The target is a DUF4440 domain-containing protein from the Terrabacteria group.

Target sequence: MNNSVEEVREVLERYIKGTYTADIPMLESVFHIEARMTGYLGDQLLIGTPAPFIEDMGSQASMKEQGIPYQAEVRDVEVNGSVAKATVHETGFRGSAELVDHFHLLCENGEWKIISKTFTTIG

Starting minibinder sequence: GRLKVLEEYDFRFEVDGIVVSVGNGYISIRKKDKISNVKATQEGEDEISLDVYTKIPISEETAEKIARELSERTGLKVRIRVHLLR

Predicted complex (target, then binder):
């Protein structure tokens, strides 16, 4: 097991924790400046940057403060040199949504950051 | 990244439409649909420097206001260097 896999996993765990606790600076720290988020929340197609997601998470009480049983799991981490992919499976997002997130990451100047999140609602 | 000296702070403020947030050792600098990558370095016991990589056009005056507000709230000497990306 190499340090790069663990570094990528740490970035995704930080994404998960920042989402659960609505920790805005923590969430911002995981994304590359050029990152894009594209996907389906329910039937709604969302295309953009991480900023609206981050702002939305901070606009109300966090899932942790509300006692929502949100859970998420990092899966299928694959690292090839300075690029990576992984999947995060989320349940209970804002109480009810089940999501699958496909992440791509890159390492730049020794730091792993998310460059792309493509996601969909599956439940 | 994360700095231990910043872990005790949890606050936000806005300067010239730019929202600055500090929490759990991290600093966030955002405007509208744009984020920044902030590299925070501890330069001394009570001094930090911030290298802000961003597409947000932050003027020298605005950067100085941000640094001053951060200093007032943390008691640290704060320097900011903005690296504007195209």
């Amino acid at each position: 097991m190499n340090n790069s896999v663990e570094e990528v996993r740490e970035v995704l765990e930080r994404y998960i924790k920042g989402t659960y606790t609505a920790d805005i600076p923590m969430l911002e720290s995981v994304f590359h400046i050029e990152a894009r988020m594209t996907g389906y929340l329910g039937d709604q197609l969302l295309i953009g940057t991480p900023a609206p997601f981050i702002e939305d998470m901070g606009s109300q009480a966090s899932m942790k403060e509300q006692g929502i049983p949100y859970q998420a799991e990092v899966r299928d981490v694959e690292v090839n040199g300075s690029v990576a992919k992984a999947t995060v499976h989320e349940t209970g997002f804002r109480g009810s949504a089940e999501l699958v997130d496909h992440f791509h990451l890159l390492c730049e100047n020794g730091e792993w950051k998310i460059i792309s999140k493509t996601f969909t609602t599956i439940g | 990244g994360r700095l231990k000296v910043l872990e005790e702070y949890d606050f936000r403020f806005e300067v010239d439409g730019i929202v600055v947030s500090v929490g759990n050792g991290y600093i966030s600098i955002r405007k509208k649909d744009k984020i920044s990558n902030v590299k925070a370095t501890q330069e001394g016991e009570d001094e930090i420097s911030l290298d802000v990589y961003t597409k947000i056009p932050i003027s020298e005056e605005t950067a100085e206001k941000i640094a001053r507000e951060l200093s007032e709230r943390t008691g640290l000497k704060v320097r900011i260097r903005v690296h504007l990306l195209r």

All structures and outcomes here are computed predictions, and none has been tested by experiment.

Per the model, the first candidate, Asn24Asp/Tyr53Arg, probably enhances recognition of the target. Binder Tyr53, on strand 5, only grazes target Ile33, whereas arginine forms a salt bridge with target Glu108. In a binder loop, Asp24 gives up the asparagine's hydrogen bond to target Asp23 and sits near that like charge, but packs against target Met26. The salt bridge plausibly outweighs the repulsion, though neither change is tested alone. This candidate becomes the parent.

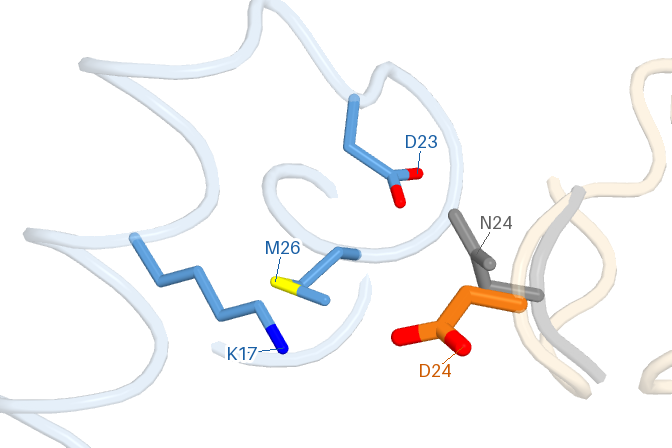
Asn24Asp beside target Lys17, Asp23 and Met26, with the old side chain gray, the new one orange and target residues blue. Throughout, dashed lines are the polar contacts of just the one model drawn; some don't hold up in repeat predictions, and the text doesn't count them.

The Tyr26Asn/Asn37Ile change seems to hurt predicted binding badly. In the parent, Tyr26 on strand 3 lies against target Arg14, Pro25, Met26 and Ser29, while Asn37 on strand 4 hydrogen-bonds to the backbone of target Phe31. The model cannot place this candidate reliably, and losing either the broad ring or the amide could be responsible.

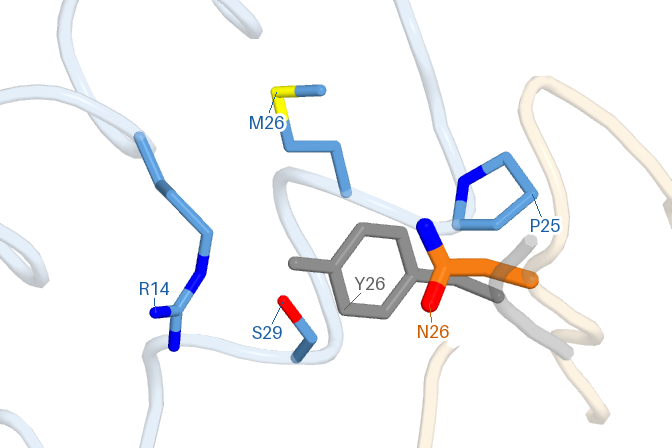
Tyr26Asn with target Arg14, Pro25, Met26 and Ser29.

Asn37Arg leaves the binder's predicted hold on the target far looser than the parent's. Besides its hydrogen bond, binder Asn37 fits against target Ile33 and Lys113. Arginine is probably too long to keep that arrangement, and would bring a positive charge near the lysine.

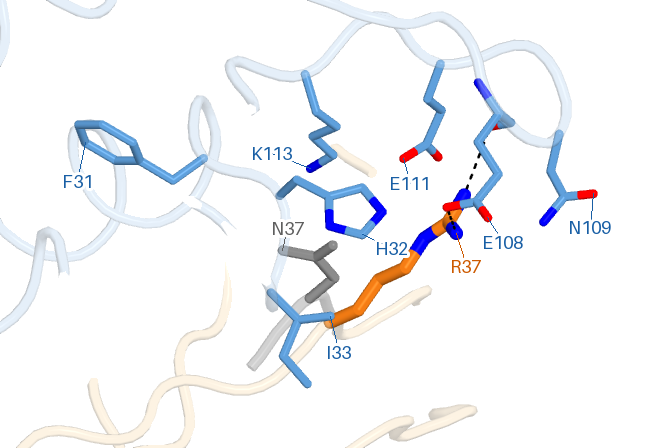
Asn37Arg with target Phe31, Ile33, Lys113 and their neighbors.

The computed affinity of Arg30Glu/Arg53Gln trails the parent's by a wide margin. Binder Arg30, on strand 3, rests against target Glu28 and pairs with target Glu55, while binder Arg53 pairs with target Glu108. Reversing one charge and neutralizing the other would remove both salt bridges, which suggests that this acidic surface favors positive partners.

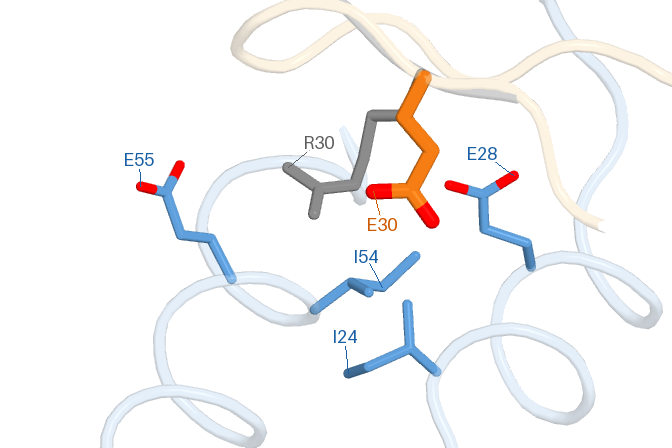
Arg30Glu, overlaid on the parent's pose, with target Ile24, Glu28, Ile54 and Glu55.

Per the model, Ser28Ala/Lys31Val probably improves recognition of the target. On binder strand 3, alanine packs against target Pro25 and Glu28 just as serine does. In the following loop, Lys31 has no lasting contact and valine only brushes target Ala51. These contacts do not readily explain the gain. Both changes pass into the parent.

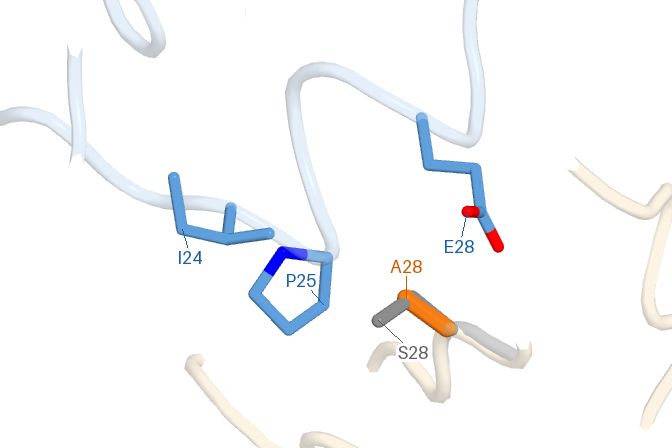
Ser28Ala with target Ile24, Pro25 and Glu28.

The Tyr26Phe/Arg53Tyr change seems to do great harm to modelled binding. Phenylalanine keeps the ring at binder position 26 but lacks the hydroxyl, and restoring Tyr53 removes the charge that pairs with target Glu108. No dependable complex emerges, and the two losses cannot be separated.

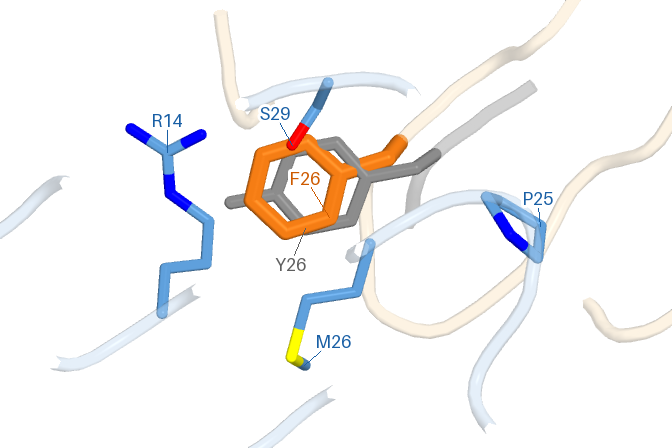
Tyr26Phe with target Arg14, Pro25, Met26 and Ser29.

Ile29Lys/Asp33Glu leaves the predicted hold much looser than the parent's. Binder Ile29, on strand 3, and Asp33, in a loop, make backbone hydrogen bonds to target Glu28 and Thr49, respectively. New side chains could in principle keep such bonds, so the cause is unclear. Replacing a strand-favoring hydrophobic residue with lysine may disturb the binder's own structure.

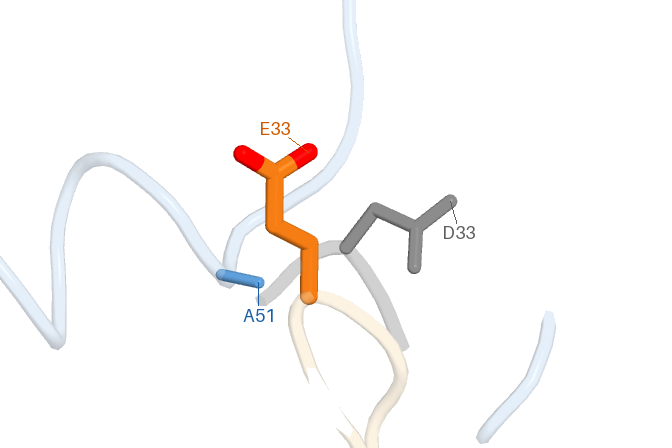
Asp33Glu with target Ala51.

The expected affinity of Asp24Ala/Ala28Arg falls far below the parent's. Alanine at binder position 24 would ease the repulsion from target Asp23, though perhaps at some cost in packing against target Met26. The likelier problem is position 28, where a long arginine must fit a spot in which alanine already meets target Pro25 and Glu28.

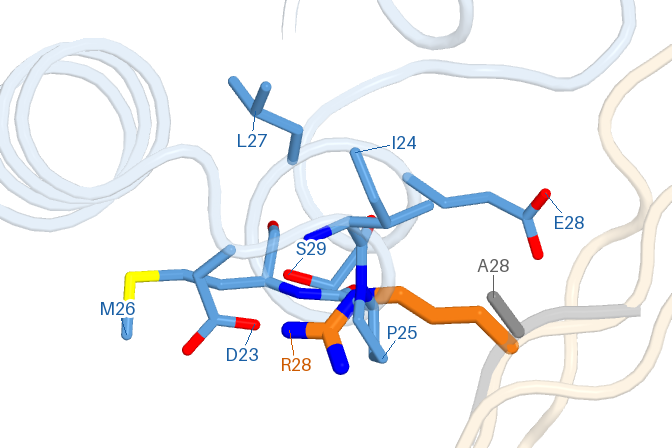
Ala28Arg, overlaid on the parent's pose, with target Asp23 through Ser29.

Per the model, Ile27Leu/Asn37Tyr probably impairs recognition severely. Binder Ile27, on strand 3, has only glancing contact with target Pro25 and Glu28. Tyrosine at position 37 puts a bulky ring in place of the amide that bonds to target Phe31. Given the result for Asn37Arg, this is the stronger suspect.

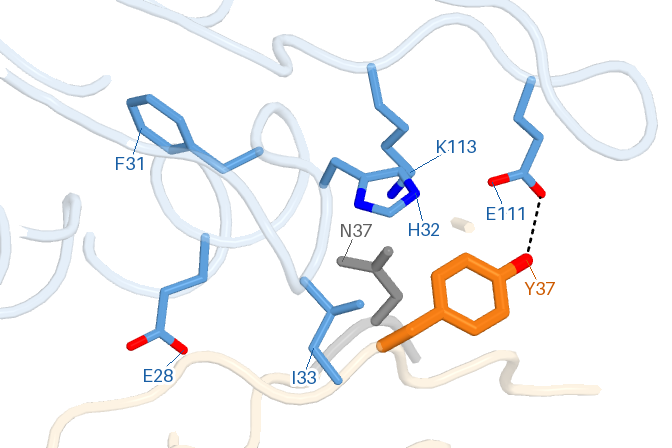
Asn37Tyr with target Phe31, His32, Ile33 and Lys113.

The Ile35Trp change seems to hurt greatly in the prediction. From its binder loop, Ile35 nestles against target Glu28, Phe31 and Ala51. With tryptophan the model finds no convincing binding arrangement. Both side chains are hydrophobic, so size or shape is the probable obstacle.

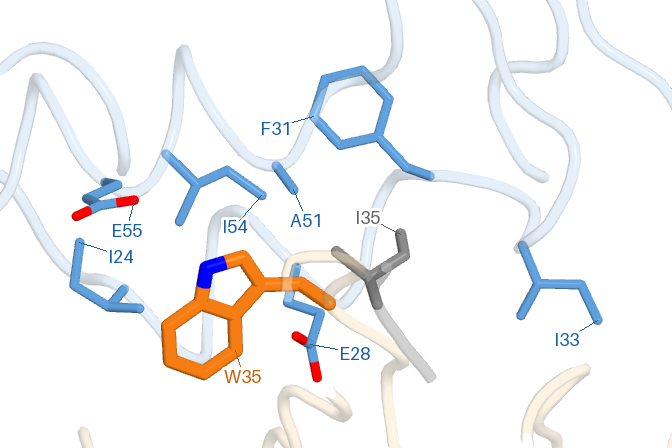
Ile35Trp, overlaid on the parent's pose, with target Glu28, Phe31, Ala51 and their neighbors.

Ala28Val/Lys55Arg leaves the modelled grip far weaker than the parent's. Valine adds a branch where binder Ala28 meets target Pro25 and Glu28, and may crowd them. Arginine keeps the charge of binder loop residue Lys55 but could alter the geometry of its salt bridge with target Glu34. Crowding would also fit the Ala28Arg candidate, although neither enlargement is tested alone.

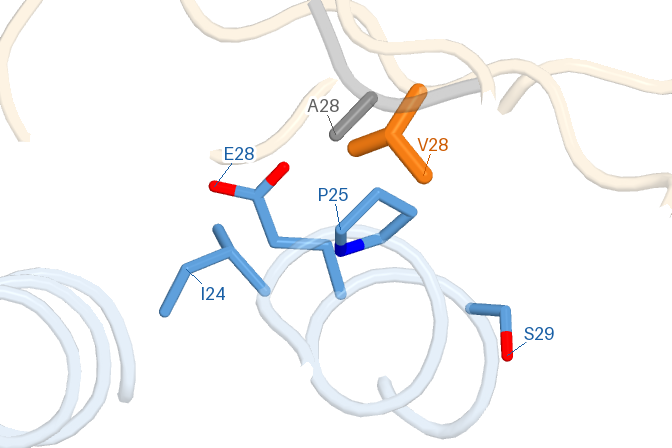
Ala28Val with target Ile24, Pro25, Glu28 and Ser29.

The predicted affinity conferred by Asp33Tyr/Asn37Phe lags far behind the parent's. Phenylalanine has no polar group to replace the hydrogen bond from binder Asn37 to target Phe31. Tyrosine at binder position 33 might also shift the loop whose backbone meets target Thr49.

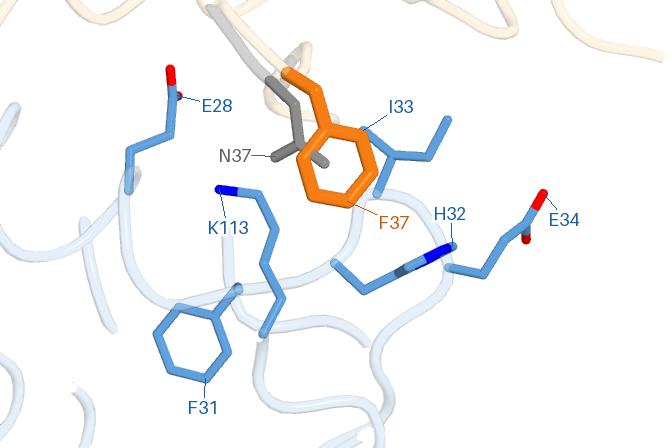
Asn37Phe, overlaid on the parent's pose, with target Phe31, Ile33, Glu34 and Lys113.

Per the model, Tyr26Asp probably impairs recognition sharply. This single change shows how much the parent depends on Tyr26. Aspartate could in principle pair with target Arg14, but it is short and costly to bury, and presumably cannot cover target Pro25 and Met26 as the ring does.

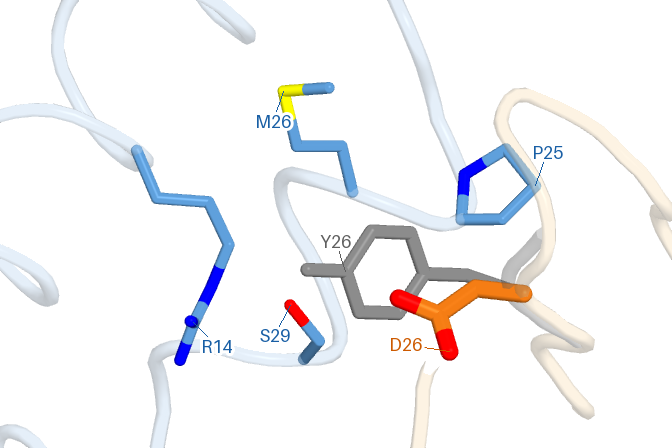
Tyr26Asp, overlaid on the parent's pose, with target Arg14, Pro25, Met26 and Ser29.

The Tyr26Glu/Leu85Glu change seems very damaging to computed binding. Glutamate reaches farther than aspartate but still offers no ring at binder position 26. Near the binder's C-terminus, loop residue Leu85 rests against target Ile33, a hydrophobic contact that a carboxylate is unlikely to replace.

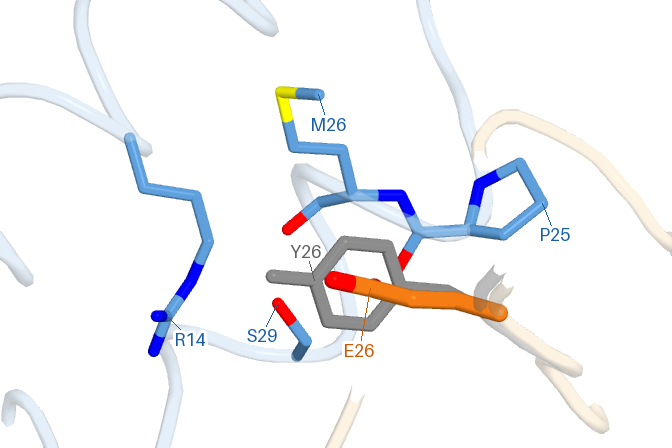
Tyr26Glu with target Arg14, Pro25, Met26 and Ser29.

Tyr26Phe/Ser36Asp leaves the expected hold much looser than the parent's. Binder loop residue Ser36 just skims target Glu28, which could repel an aspartate there. Phenylalanine at binder position 26 has now appeared in two poorly rated candidates, hinting that the hydroxyl matters, but each carries another plausible cause.

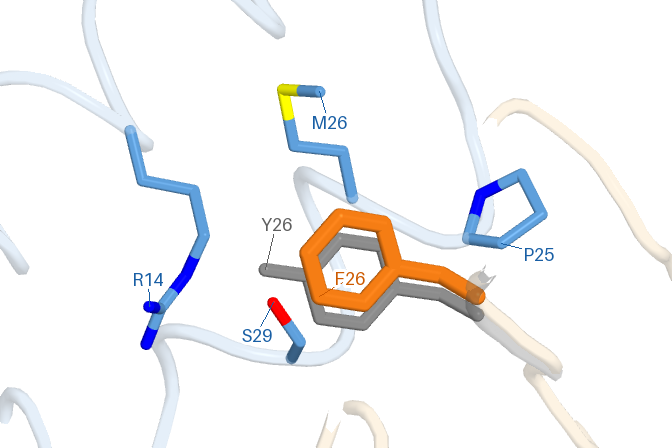
Tyr26Phe beside target Arg14, Pro25, Met26 and Ser29.

The predicted affinity conferred by Ser21Tyr far exceeds the parent's. On binder strand 2, serine contacts only target Pro25, while tyrosine spans target Ile24 and Pro25, probably burying more nonpolar surface. The interface also adjusts elsewhere. Binder Tyr26 gains a hydrogen bond to target Arg14, and binder Arg30 gains a salt bridge with target Glu28 and a hydrogen bond to the backbone of target Ala51. Binder Asp33 loses its bond to target Thr49, and binder Ile35 its contact with target Phe31. The change is kept.

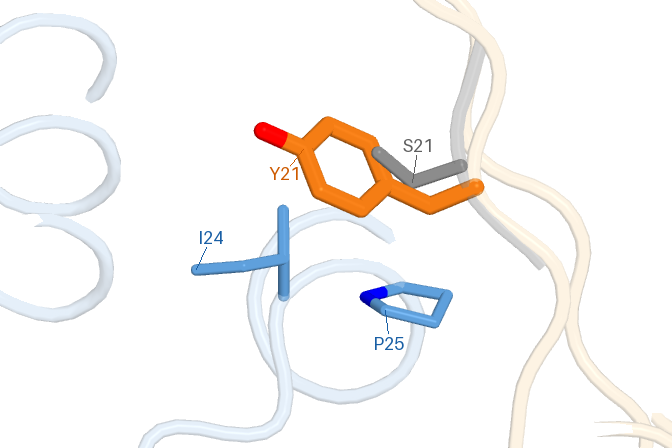
Ser21Tyr with target Ile24 and Pro25.

The best design overall carries Ser21Tyr/Asn24Asp/Ser28Ala/Lys31Val/Tyr53Arg. Its interface is modelled with confidence, and it is predicted to bind far better than the starting design.

Final sequence: GRLKVLEEYDFRFEVDGIVVYVGDGYIAIRVKDKISNVKATQEGEDEISLDVRTKIPISEETAEKIARELSERTGLKVRIRVHLLR

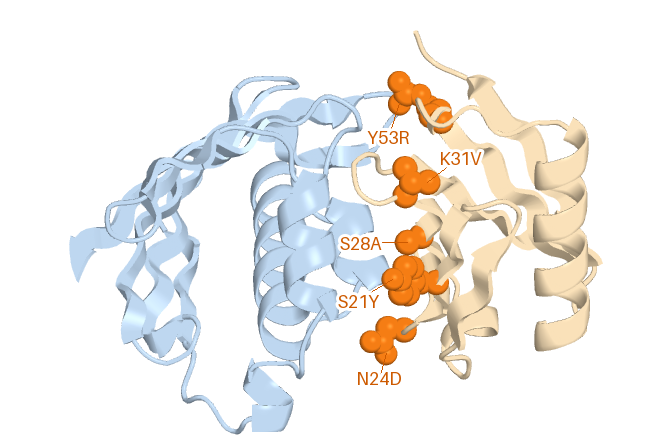
The final complex, with the target pale blue, the binder pale orange and side chains that differ from the start as orange spheres.

The predictions favor a binder that covers the target helix around Ile24, Pro25 and Met26 with tyrosines at positions 21 and 26. They also favor a compact amide at binder position 37, bonding to the target backbone at Phe31 and Ile33, and a medium-sized hydrophobic residue at binder position 35. Single changes support each of these preferences. Paired changes point less firmly to a small residue at binder position 28 and to positive charges facing the target's glutamates: binder Arg30 for Glu28 and Glu55, Arg53 for Glu108, and Lys55 for Glu34. In the binder, the predictions argue against losing Tyr26 or Asn37, adding bulk at 28 or 35, and placing acids opposite those glutamates.